Interviewer: The target is the UPF0473 protein GX041_05815 from Eubacteriales, or possibly one domain of it: MEINDNIIELIDENDNVTRFEHLLTLDYDGNEYIIITPLEPMDGFEEDTVVILRVEQDDNGDDIFVPIEDEDELDEVYEAFVQFVEEAEDDVEN

The starting binder is this nanobody: ELQLVESGGGLVQAGGSLTVSCAASGDLRIYNVLGWSRQAPGKERELVAEIRLFDRIKYADTVKGRFTISRDNAKNTLYLQMNSLKPEDTAMYYCAARRSVNPRNTLHWGQGTQVTVSG

Predicted structure:
């Protein structure tokens, strides 16, 4: 199996750069989200942790990625991601 | 709260096969890591097998080639097929489901099923 990864670099408030694998961009309930996972173990992250960020626009129209603070929103987006992945795998297999 | 119940353990002779099952009270698809661990008397619990995101599977070196993890999403059940069993495989086998979506990490364990390999 060959691995083709889309890598996204995110910069925290202390200018630290962290690399993530981009898993999916998902539209849900009128918002756009990115679903990413850390490329290597990080402080506070378990291996295979999913990170979901909402895509918003700054004053210049550039994308920014904002943490989801509402637990229900986070759960709903994650479950939509899971369903999307399952449906895509079923289509390929059949 | 997710409930996990293991079954299928028992006494088996060395060289034999056994399948243990883990029935879940809820949807296993929303958990991004599903796995089996085991604990023999006097030893620490050790990972046996995991199914990760995108059905990526990891096995402990001690069971590679002999054990197979699988799941049936329609039945909300996780399986461990154990072949070529050895006395060293004697342990309590535990099912686990982890949902790790930052910032939350939730981990559920079953109560275990005993596998005894006589030899």
């Amino acid at each position: 199996m060959e691995i083709n990864d889309n890598i996204i670099e995110l910069i925290d408030e202390n200018d630290n750069v962290t690399r993530f694998e981009h898993l999916l961009t998902l539209d849900y309930d009128g918002n756009e989200y990115i679903i990413i996972t850390p490329l290597e173990p990080m402080d506070g992250f378990e291996e295979d942790t999913v990170v979901i960020l909402r895509v918003e626009q700054d004053d210049n129209g550039d994308d920014i990625f904002v943490p989801i603070e509402d637990e229900d929103e986070l759960d709903e987006v994650y479950e939509a991601f899971v369903q999307f992945v399952e449906e895509a795998e079923d289509d390929v297999e059949n | 709260e997710l409930q996990l119940v293991e079954s299928g353990g028992g006494l088996v002779q060395a060289g034999g096969s056994l399948t243990v099952s883990c029935a879940a009270s809820g949807d296993l698809r929303i958990y991004n890591v599903l796995g089996w661990s085991r604990q023999a008397p006097g030893k620490e619990r050790e990972l046996v097998a995991e199914i990760r995101l995108f059905d990526r599977i990891k096995y402990a070196d001690t069971v590679k080639g002999r054990f197979t993890i699988s799941r049936d999403n329609a039945k909300n059940t996780l399986y461990l097929q154990m072949n070529s069993l050895k006395p060293e495989d004697t342990a309590m086998y535990y099912c686990a489901a982890r949902r790790s979506v930052n910032p939350r990490n939730t981990l559920h364990w079953g109560q275990g099923t005993q596998v005894t390999v006589s030899g």

Where do they meet?

Designer: At an acidic site. Target helices supply Glu71, Asp75, Glu79, Glu86 and Glu89, and a loop adds Glu46, Glu47 and Asp48. Among these lie the target's hydrophobic Leu23, Val50, Ile52, Leu74, Tyr78 and Val82. All three nanobody binding loops take part. In CDR3, Ser100 and Asn102 form backbone hydrogen bonds with target Val50. Numbering is sequential along each chain, without an antibody scheme. All structures and binding outcomes here are computed predictions, with no laboratory measurement behind them.

Interviewer: What does Arg104→Asn do in CDR3?

Designer: Arg104 forms a salt bridge with target Asp75. The replacement leaves predicted affinity about the same, so the starting design stays. Asn104 only grazes target Glu71, Leu74 and Asp75, which suggests that this bridge is dispensable here.

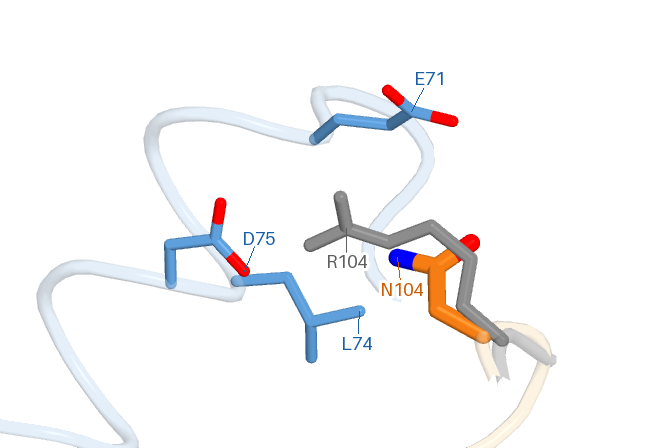
Arg104→Asn, with the old side chain gray, the new one orange, and target Glu71, Leu74 and Asp75 blue. These views use one predicted model apiece and draw its polar contacts as dashes; the text follows the consensus of the predictions, so the two can differ.

Interviewer: And Asn32→Ser, in CDR1?

Designer: Asn32 hydrogen-bonds to the backbone of target Asp48. This variant is less likely to bind, by the model, and is set aside. It cannot be placed reliably, so its contacts are unknown, but serine may be too short to reach that backbone.

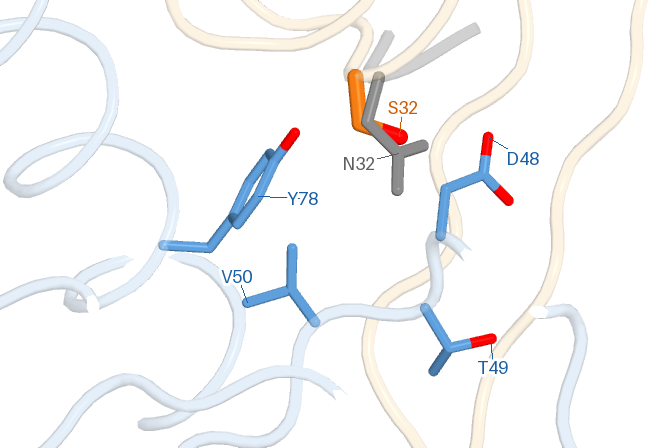
Asn32→Ser beside target Asp48, Thr49, Val50 and Tyr78.

Interviewer: How does Arg99→Ile fare?

Designer: Arg99, in CDR3, pairs with target Asp75 and lies against Tyr78. The replacement is expected to reduce affinity. Isoleucine keeps the Tyr78 contact, and binder Ser100 gains a hydrogen bond to target Thr49, but the salt bridge disappears. Charge seems to matter more here than at position 104.

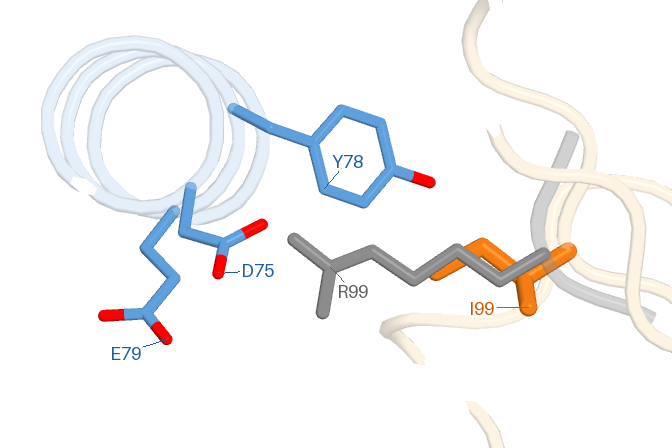
Arg99→Ile with target Asp75, Tyr78 and Glu79.

Interviewer: What about Arg29→Leu, in CDR1?

Designer: Arg29 rests against target Glu86 and forms a salt bridge with it. Expected affinity hardly moves, and arginine stays. Leucine still touches Glu86, while binder Asn73 gains a hydrogen bond to it, perhaps offsetting the lost charge pair.

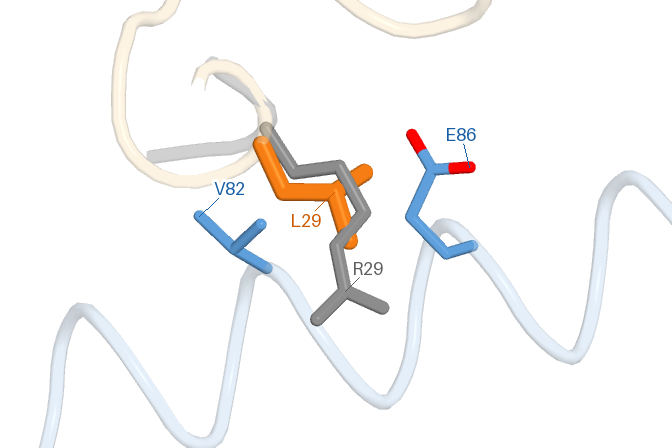
Arg29→Leu near target Val82 and Glu86.

Interviewer: Suppose Leu53→Trp and Val101→Met come together.

Designer: Leu53, in CDR2, brushes target Leu23, Asp48 and Val50, while Val101, in CDR3, nestles against Ile52, Leu74 and Tyr78. By the model, this variant is far less likely to bind. No dependable bound arrangement emerges. Either larger side chain could crowd the interface, but their effects cannot be separated.

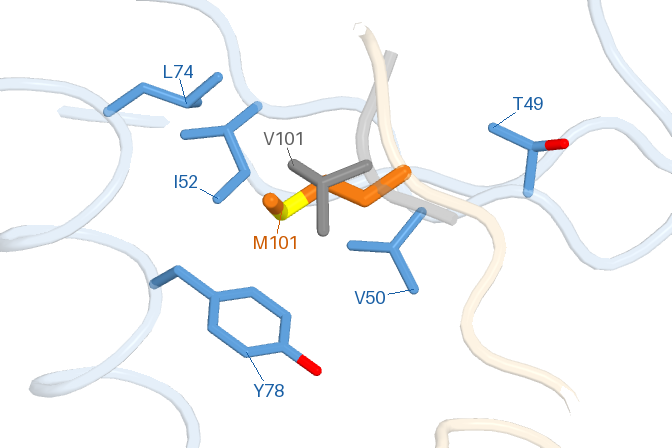
Val101→Met among target Val50, Ile52, Leu74 and Tyr78.

Interviewer: What happens with Ile30→Met?

Designer: Ile30, in CDR1, touches target Glu79 and hydrogen-bonds through its backbone to Tyr78. Predicted binding is essentially unchanged, so the replacement is not kept. Methionine contacts target Glu79 and Val82 without that hydrogen bond, and binder Arg104 gains a salt bridge to target Glu71. The gains and loss may cancel.

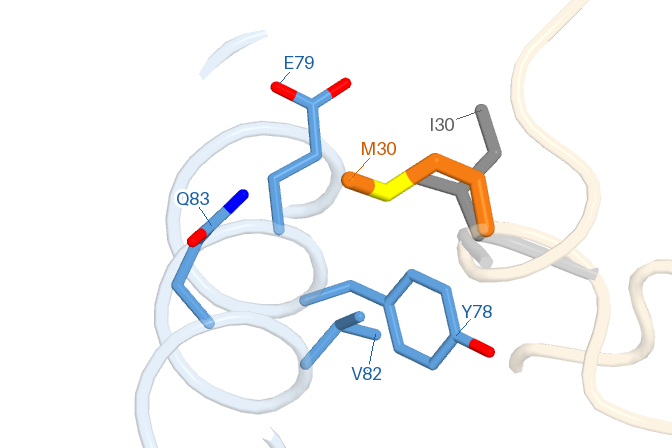
Ile30→Met alongside target Tyr78, Glu79, Val82 and Gln83.

Interviewer: And Ile30→Met combined with Arg52→Glu?

Designer: Ile30 starts with those same contacts, and Arg52, in CDR2, forms salt bridges with target Glu47 and Asp48. The model finds the pair about as likely to bind as the start, which stays. Met30 again meets target Glu79 and Val82, while Glu52 sits near the two loop acids. Like charges should repel, so the contacts do not explain this tolerance.

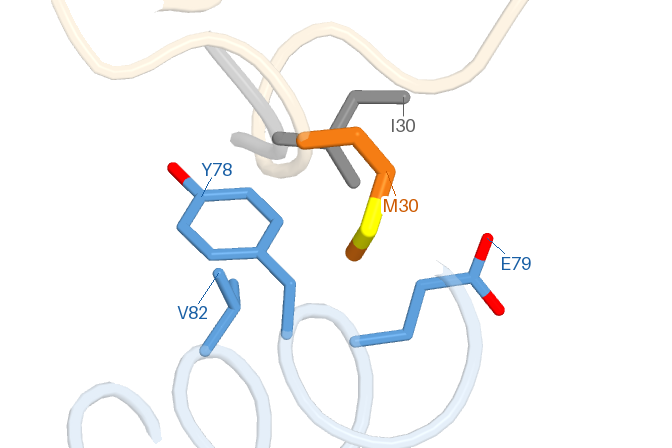
Ile30→Met in the paired variant, with target Tyr78, Glu79 and Val82.

Interviewer: What does Arg98→Tyr do?

Designer: Arg98, in CDR3, has only a glancing contact with target Glu46. Tyrosine is expected to reduce affinity. Its placement is too uncertain to interpret, though losing a positive charge near the acidic loop could contribute.

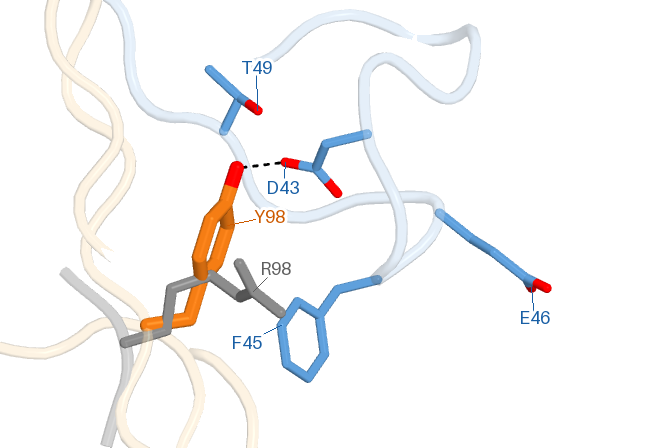
Arg98→Tyr near target Asp43, Phe45, Glu46 and Thr49.

Interviewer: How about Arg52→Asn by itself?

Designer: That removes the arginine bridging target Glu47 and Asp48. Modelled affinity holds about level, and the start remains the best design so far. Asn52 hydrogen-bonds to Asp48. Together with the glutamate variant, this suggests that those bridges add little overall.

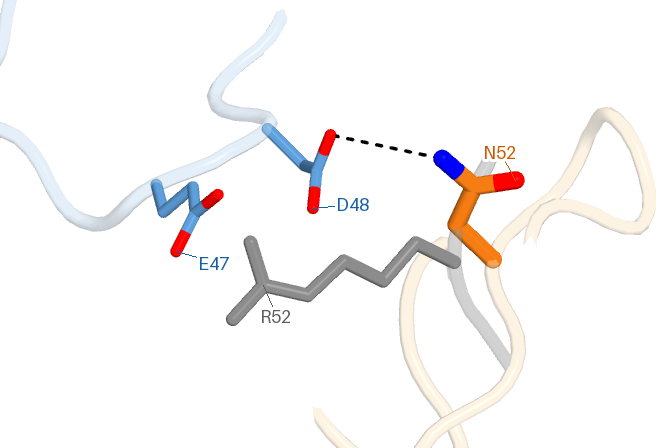
Arg52→Asn facing target Glu47 and Asp48.

Interviewer: What comes of Pro103→Tyr?

Designer: Pro103, in CDR3, scarcely reaches target Leu74. The replacement is expected to enhance affinity, making this the best design so far. Tyr103 lies against target Gly44 and Phe45. Binder Asn102 gives up Phe45 but gains contact with target Leu74 and a hydrogen bond to the Ile52 backbone. Both the added loop coverage and the removal of proline's backbone constraint may help.

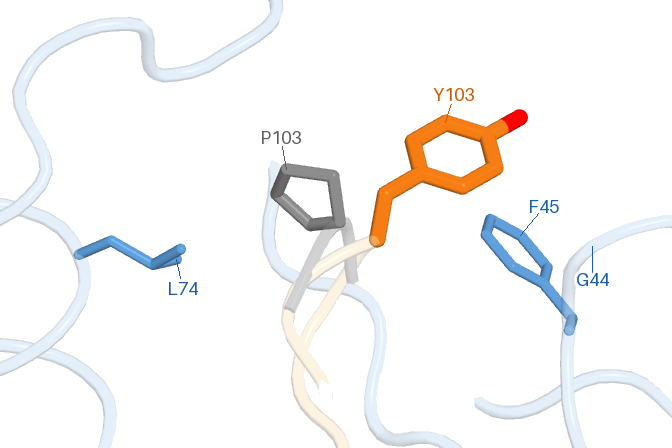
Pro103→Tyr with target Gly44, Phe45 and Leu74.

Interviewer: With Tyr103 carried forward, what about Asp55→Pro?

Designer: Asp55, in CDR2, sits near target Glu89, another negative charge. The model makes this variant less likely to bind, so aspartate stays. Proline touches Glu89 and binder Arg98 gains a salt bridge to target Asp48, but Tyr103 loses target Gly44. Proline's rigidity may cost more than relieving the repulsion saves.

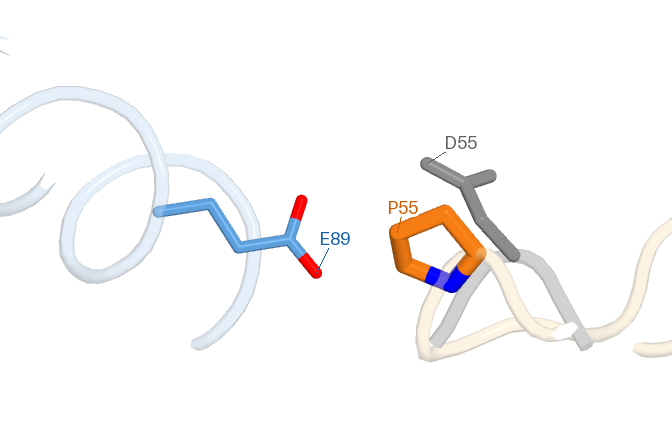
Asp55→Pro beside target Glu89.

Interviewer: And Ile30→Leu together with Ile57→Leu?

Designer: In this design, Ile30 has just its backbone hydrogen bond to target Tyr78, and Ile57, in CDR2, makes no consistent target contact. The pair is expected to enhance affinity, and both are carried forward. Leu30 keeps the bond and adds contact with target Glu79 and Val82. Leu57 remains off the interface, while binder Leu53 settles against target Asp48 and Val50. Closer packing is a plausible reason, but neither replacement can take the credit alone.

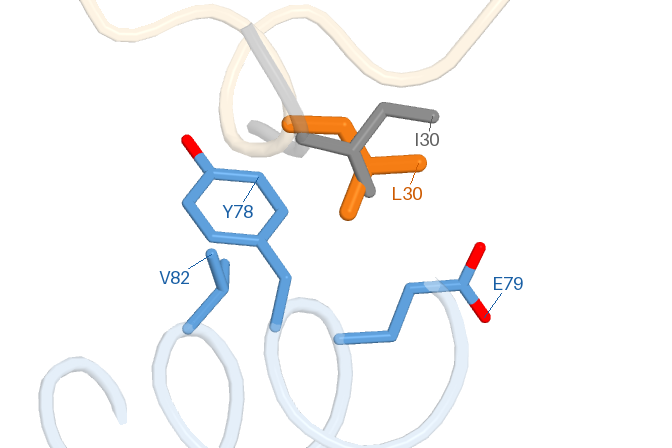
Ile30→Leu with target Tyr78, Glu79 and Val82.

Interviewer: How does Tyr103→Met compare?

Designer: Tyr103 covers target Gly44 and Phe45. No clear change in affinity is predicted, and tyrosine stays. Methionine covers the same residues, and binder Arg56 gains a salt bridge to target Asp48. A sizeable side chain apparently serves here with or without a ring.

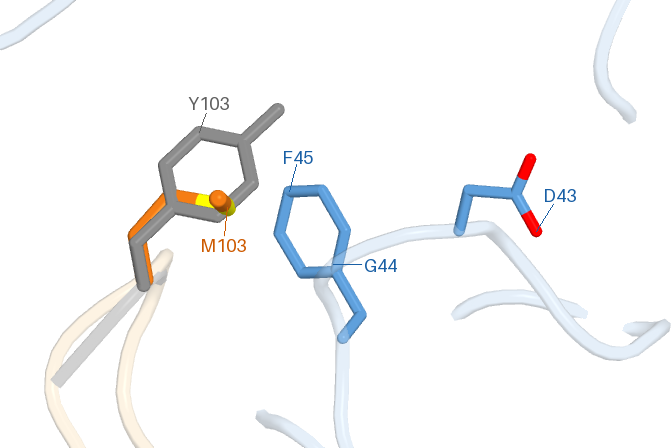
Tyr103→Met near target Asp43, Gly44 and Phe45.

Interviewer: What if Asn32→Glu accompanies Arg104→His?

Designer: Asn32 bonds to the backbone of target Asp48, while Arg104 touches Glu71 and pairs with Asp75. This combination is expected to reduce affinity sharply. Glu32 hydrogen-bonds to target Tyr78 instead, and His104 keeps only Glu71. Binder Ser100 gains a bond to target Thr49, and Leu53 loses target Asp48. The earlier single replacements make position 32 the likelier culprit, especially with an acid entering an acidic site, but this pair cannot establish that.

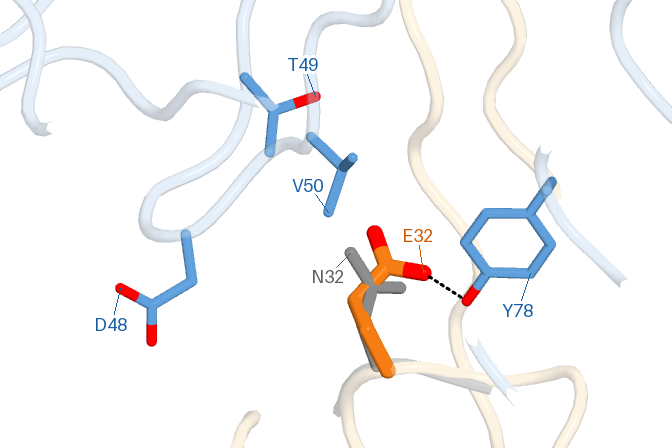
Asn32→Glu among target Asp48, Thr49, Val50 and Tyr78.

Interviewer: What does Leu30→Arg do?

Designer: Leu30 contacts target Glu79 and Val82, with its backbone bonded to Tyr78. With arginine, binding is less likely, by the model. Arg30 keeps the hydrogen bond and forms a salt bridge with Glu79, but leaves Val82. Binder Asn32 gains target Val50, while Leu53 loses target Asp48. Hydrophobic contact seems to suit this spot better than an extra charge pair.

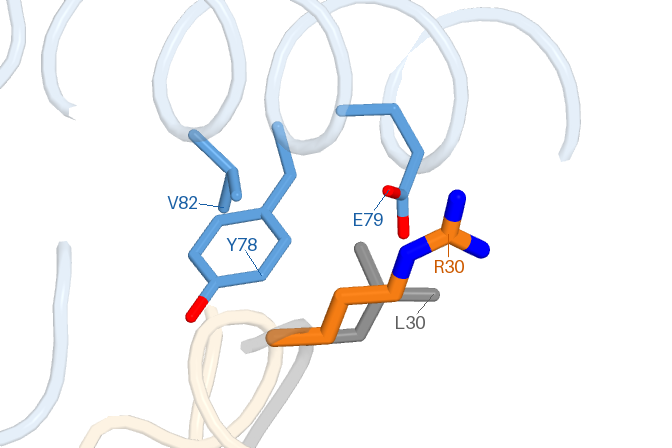
Leu30→Arg alongside target Tyr78, Glu79 and Val82.

Interviewer: And Arg98→Lys?

Designer: Arg98 now hydrogen-bonds to the backbone of target Glu47. Expected affinity is much the same, so arginine remains. Lysine only skims target Glu46 and Glu47, and again binder Asn32 gains target Val50 as Leu53 loses Asp48. Since lysine is tolerated and tyrosine, in an earlier background, is not, positive charge may matter more than the hydrogen bond.

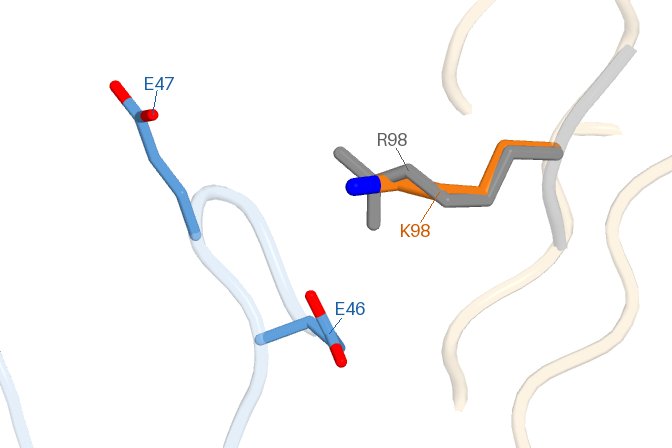
Arg98→Lys beside target Glu46 and Glu47.

Interviewer: What happens with Phe54→Leu?

Designer: Phe54, in CDR2, rests on target Leu23. The variant is more likely to bind, by the model, and is kept. Leu54 hardly contacts Leu23, but its neighbor Leu53 gains target Thr37. The smaller side chain may let the loop seat more comfortably.

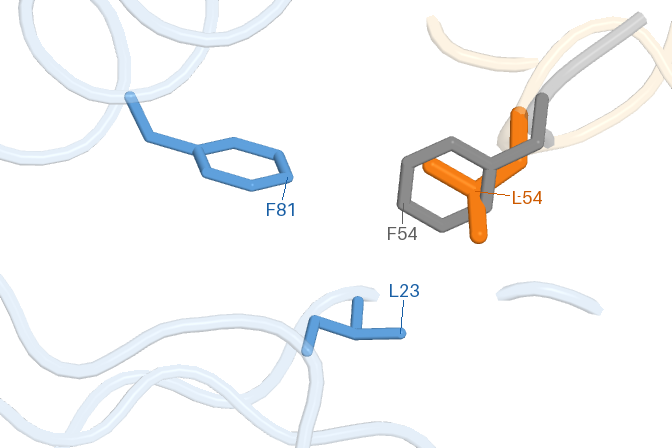
Phe54→Leu near target Leu23 and Phe81.

Interviewer: Which design is best overall?

Designer: The one carrying Ile30→Leu, Phe54→Leu, Ile57→Leu and Pro103→Tyr. Its interface is confidently predicted, and by the model it is far more likely to bind than the start. Its sequence is: ELQLVESGGGLVQAGGSLTVSCAASGDLRLYNVLGWSRQAPGKERELVAEIRLLDRLKYADTVKGRFTISRDNAKNTLYLQMNSLKPEDTAMYYCAARRSVNYRNTLHWGQGTQVTVSG

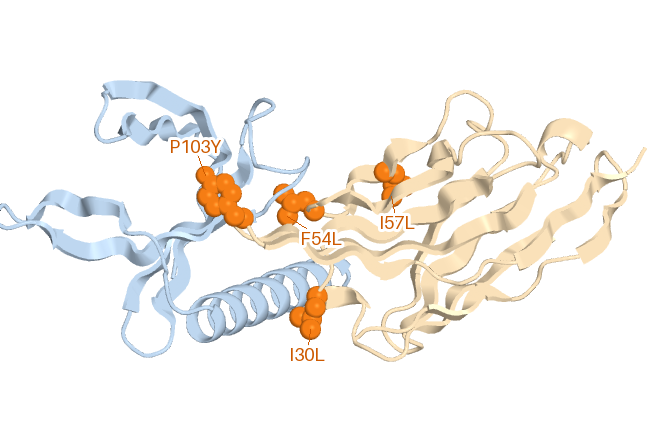
The final complex, with the target pale blue, the binder pale orange, and side chains that differ from the start as orange spheres.

Interviewer: So what does this target want from a binder?

Designer: The predictions favor a CDR3 that pairs its backbone with target Val50 and sets Val101 against target Ile52, Leu74 and Tyr78. Around that core, they favor a positive side chain at binder position 98, Arg99 facing target Asp75, and tyrosine or methionine at 103 over target Gly44 and Phe45.

In CDR1, they favor Asn32 bonding to the target loop and Leu30 against the helix, although that leucine's gain comes paired with Leu57. In CDR2, they favor keeping Leu53 and having leucine rather than phenylalanine at 54. The salt bridges from binder positions 29, 52 and 104 each appear replaceable.

They disfavor serine at 32, arginine at 30, proline at 55, and the uncharged replacements at 98 and 99. The largest predicted losses come from Trp53 with Met101 and from Glu32 with His104. Even on this acidic surface, positive charge appears to help only at particular positions, and the predicted gains accompany changes in the fit of uncharged side chains.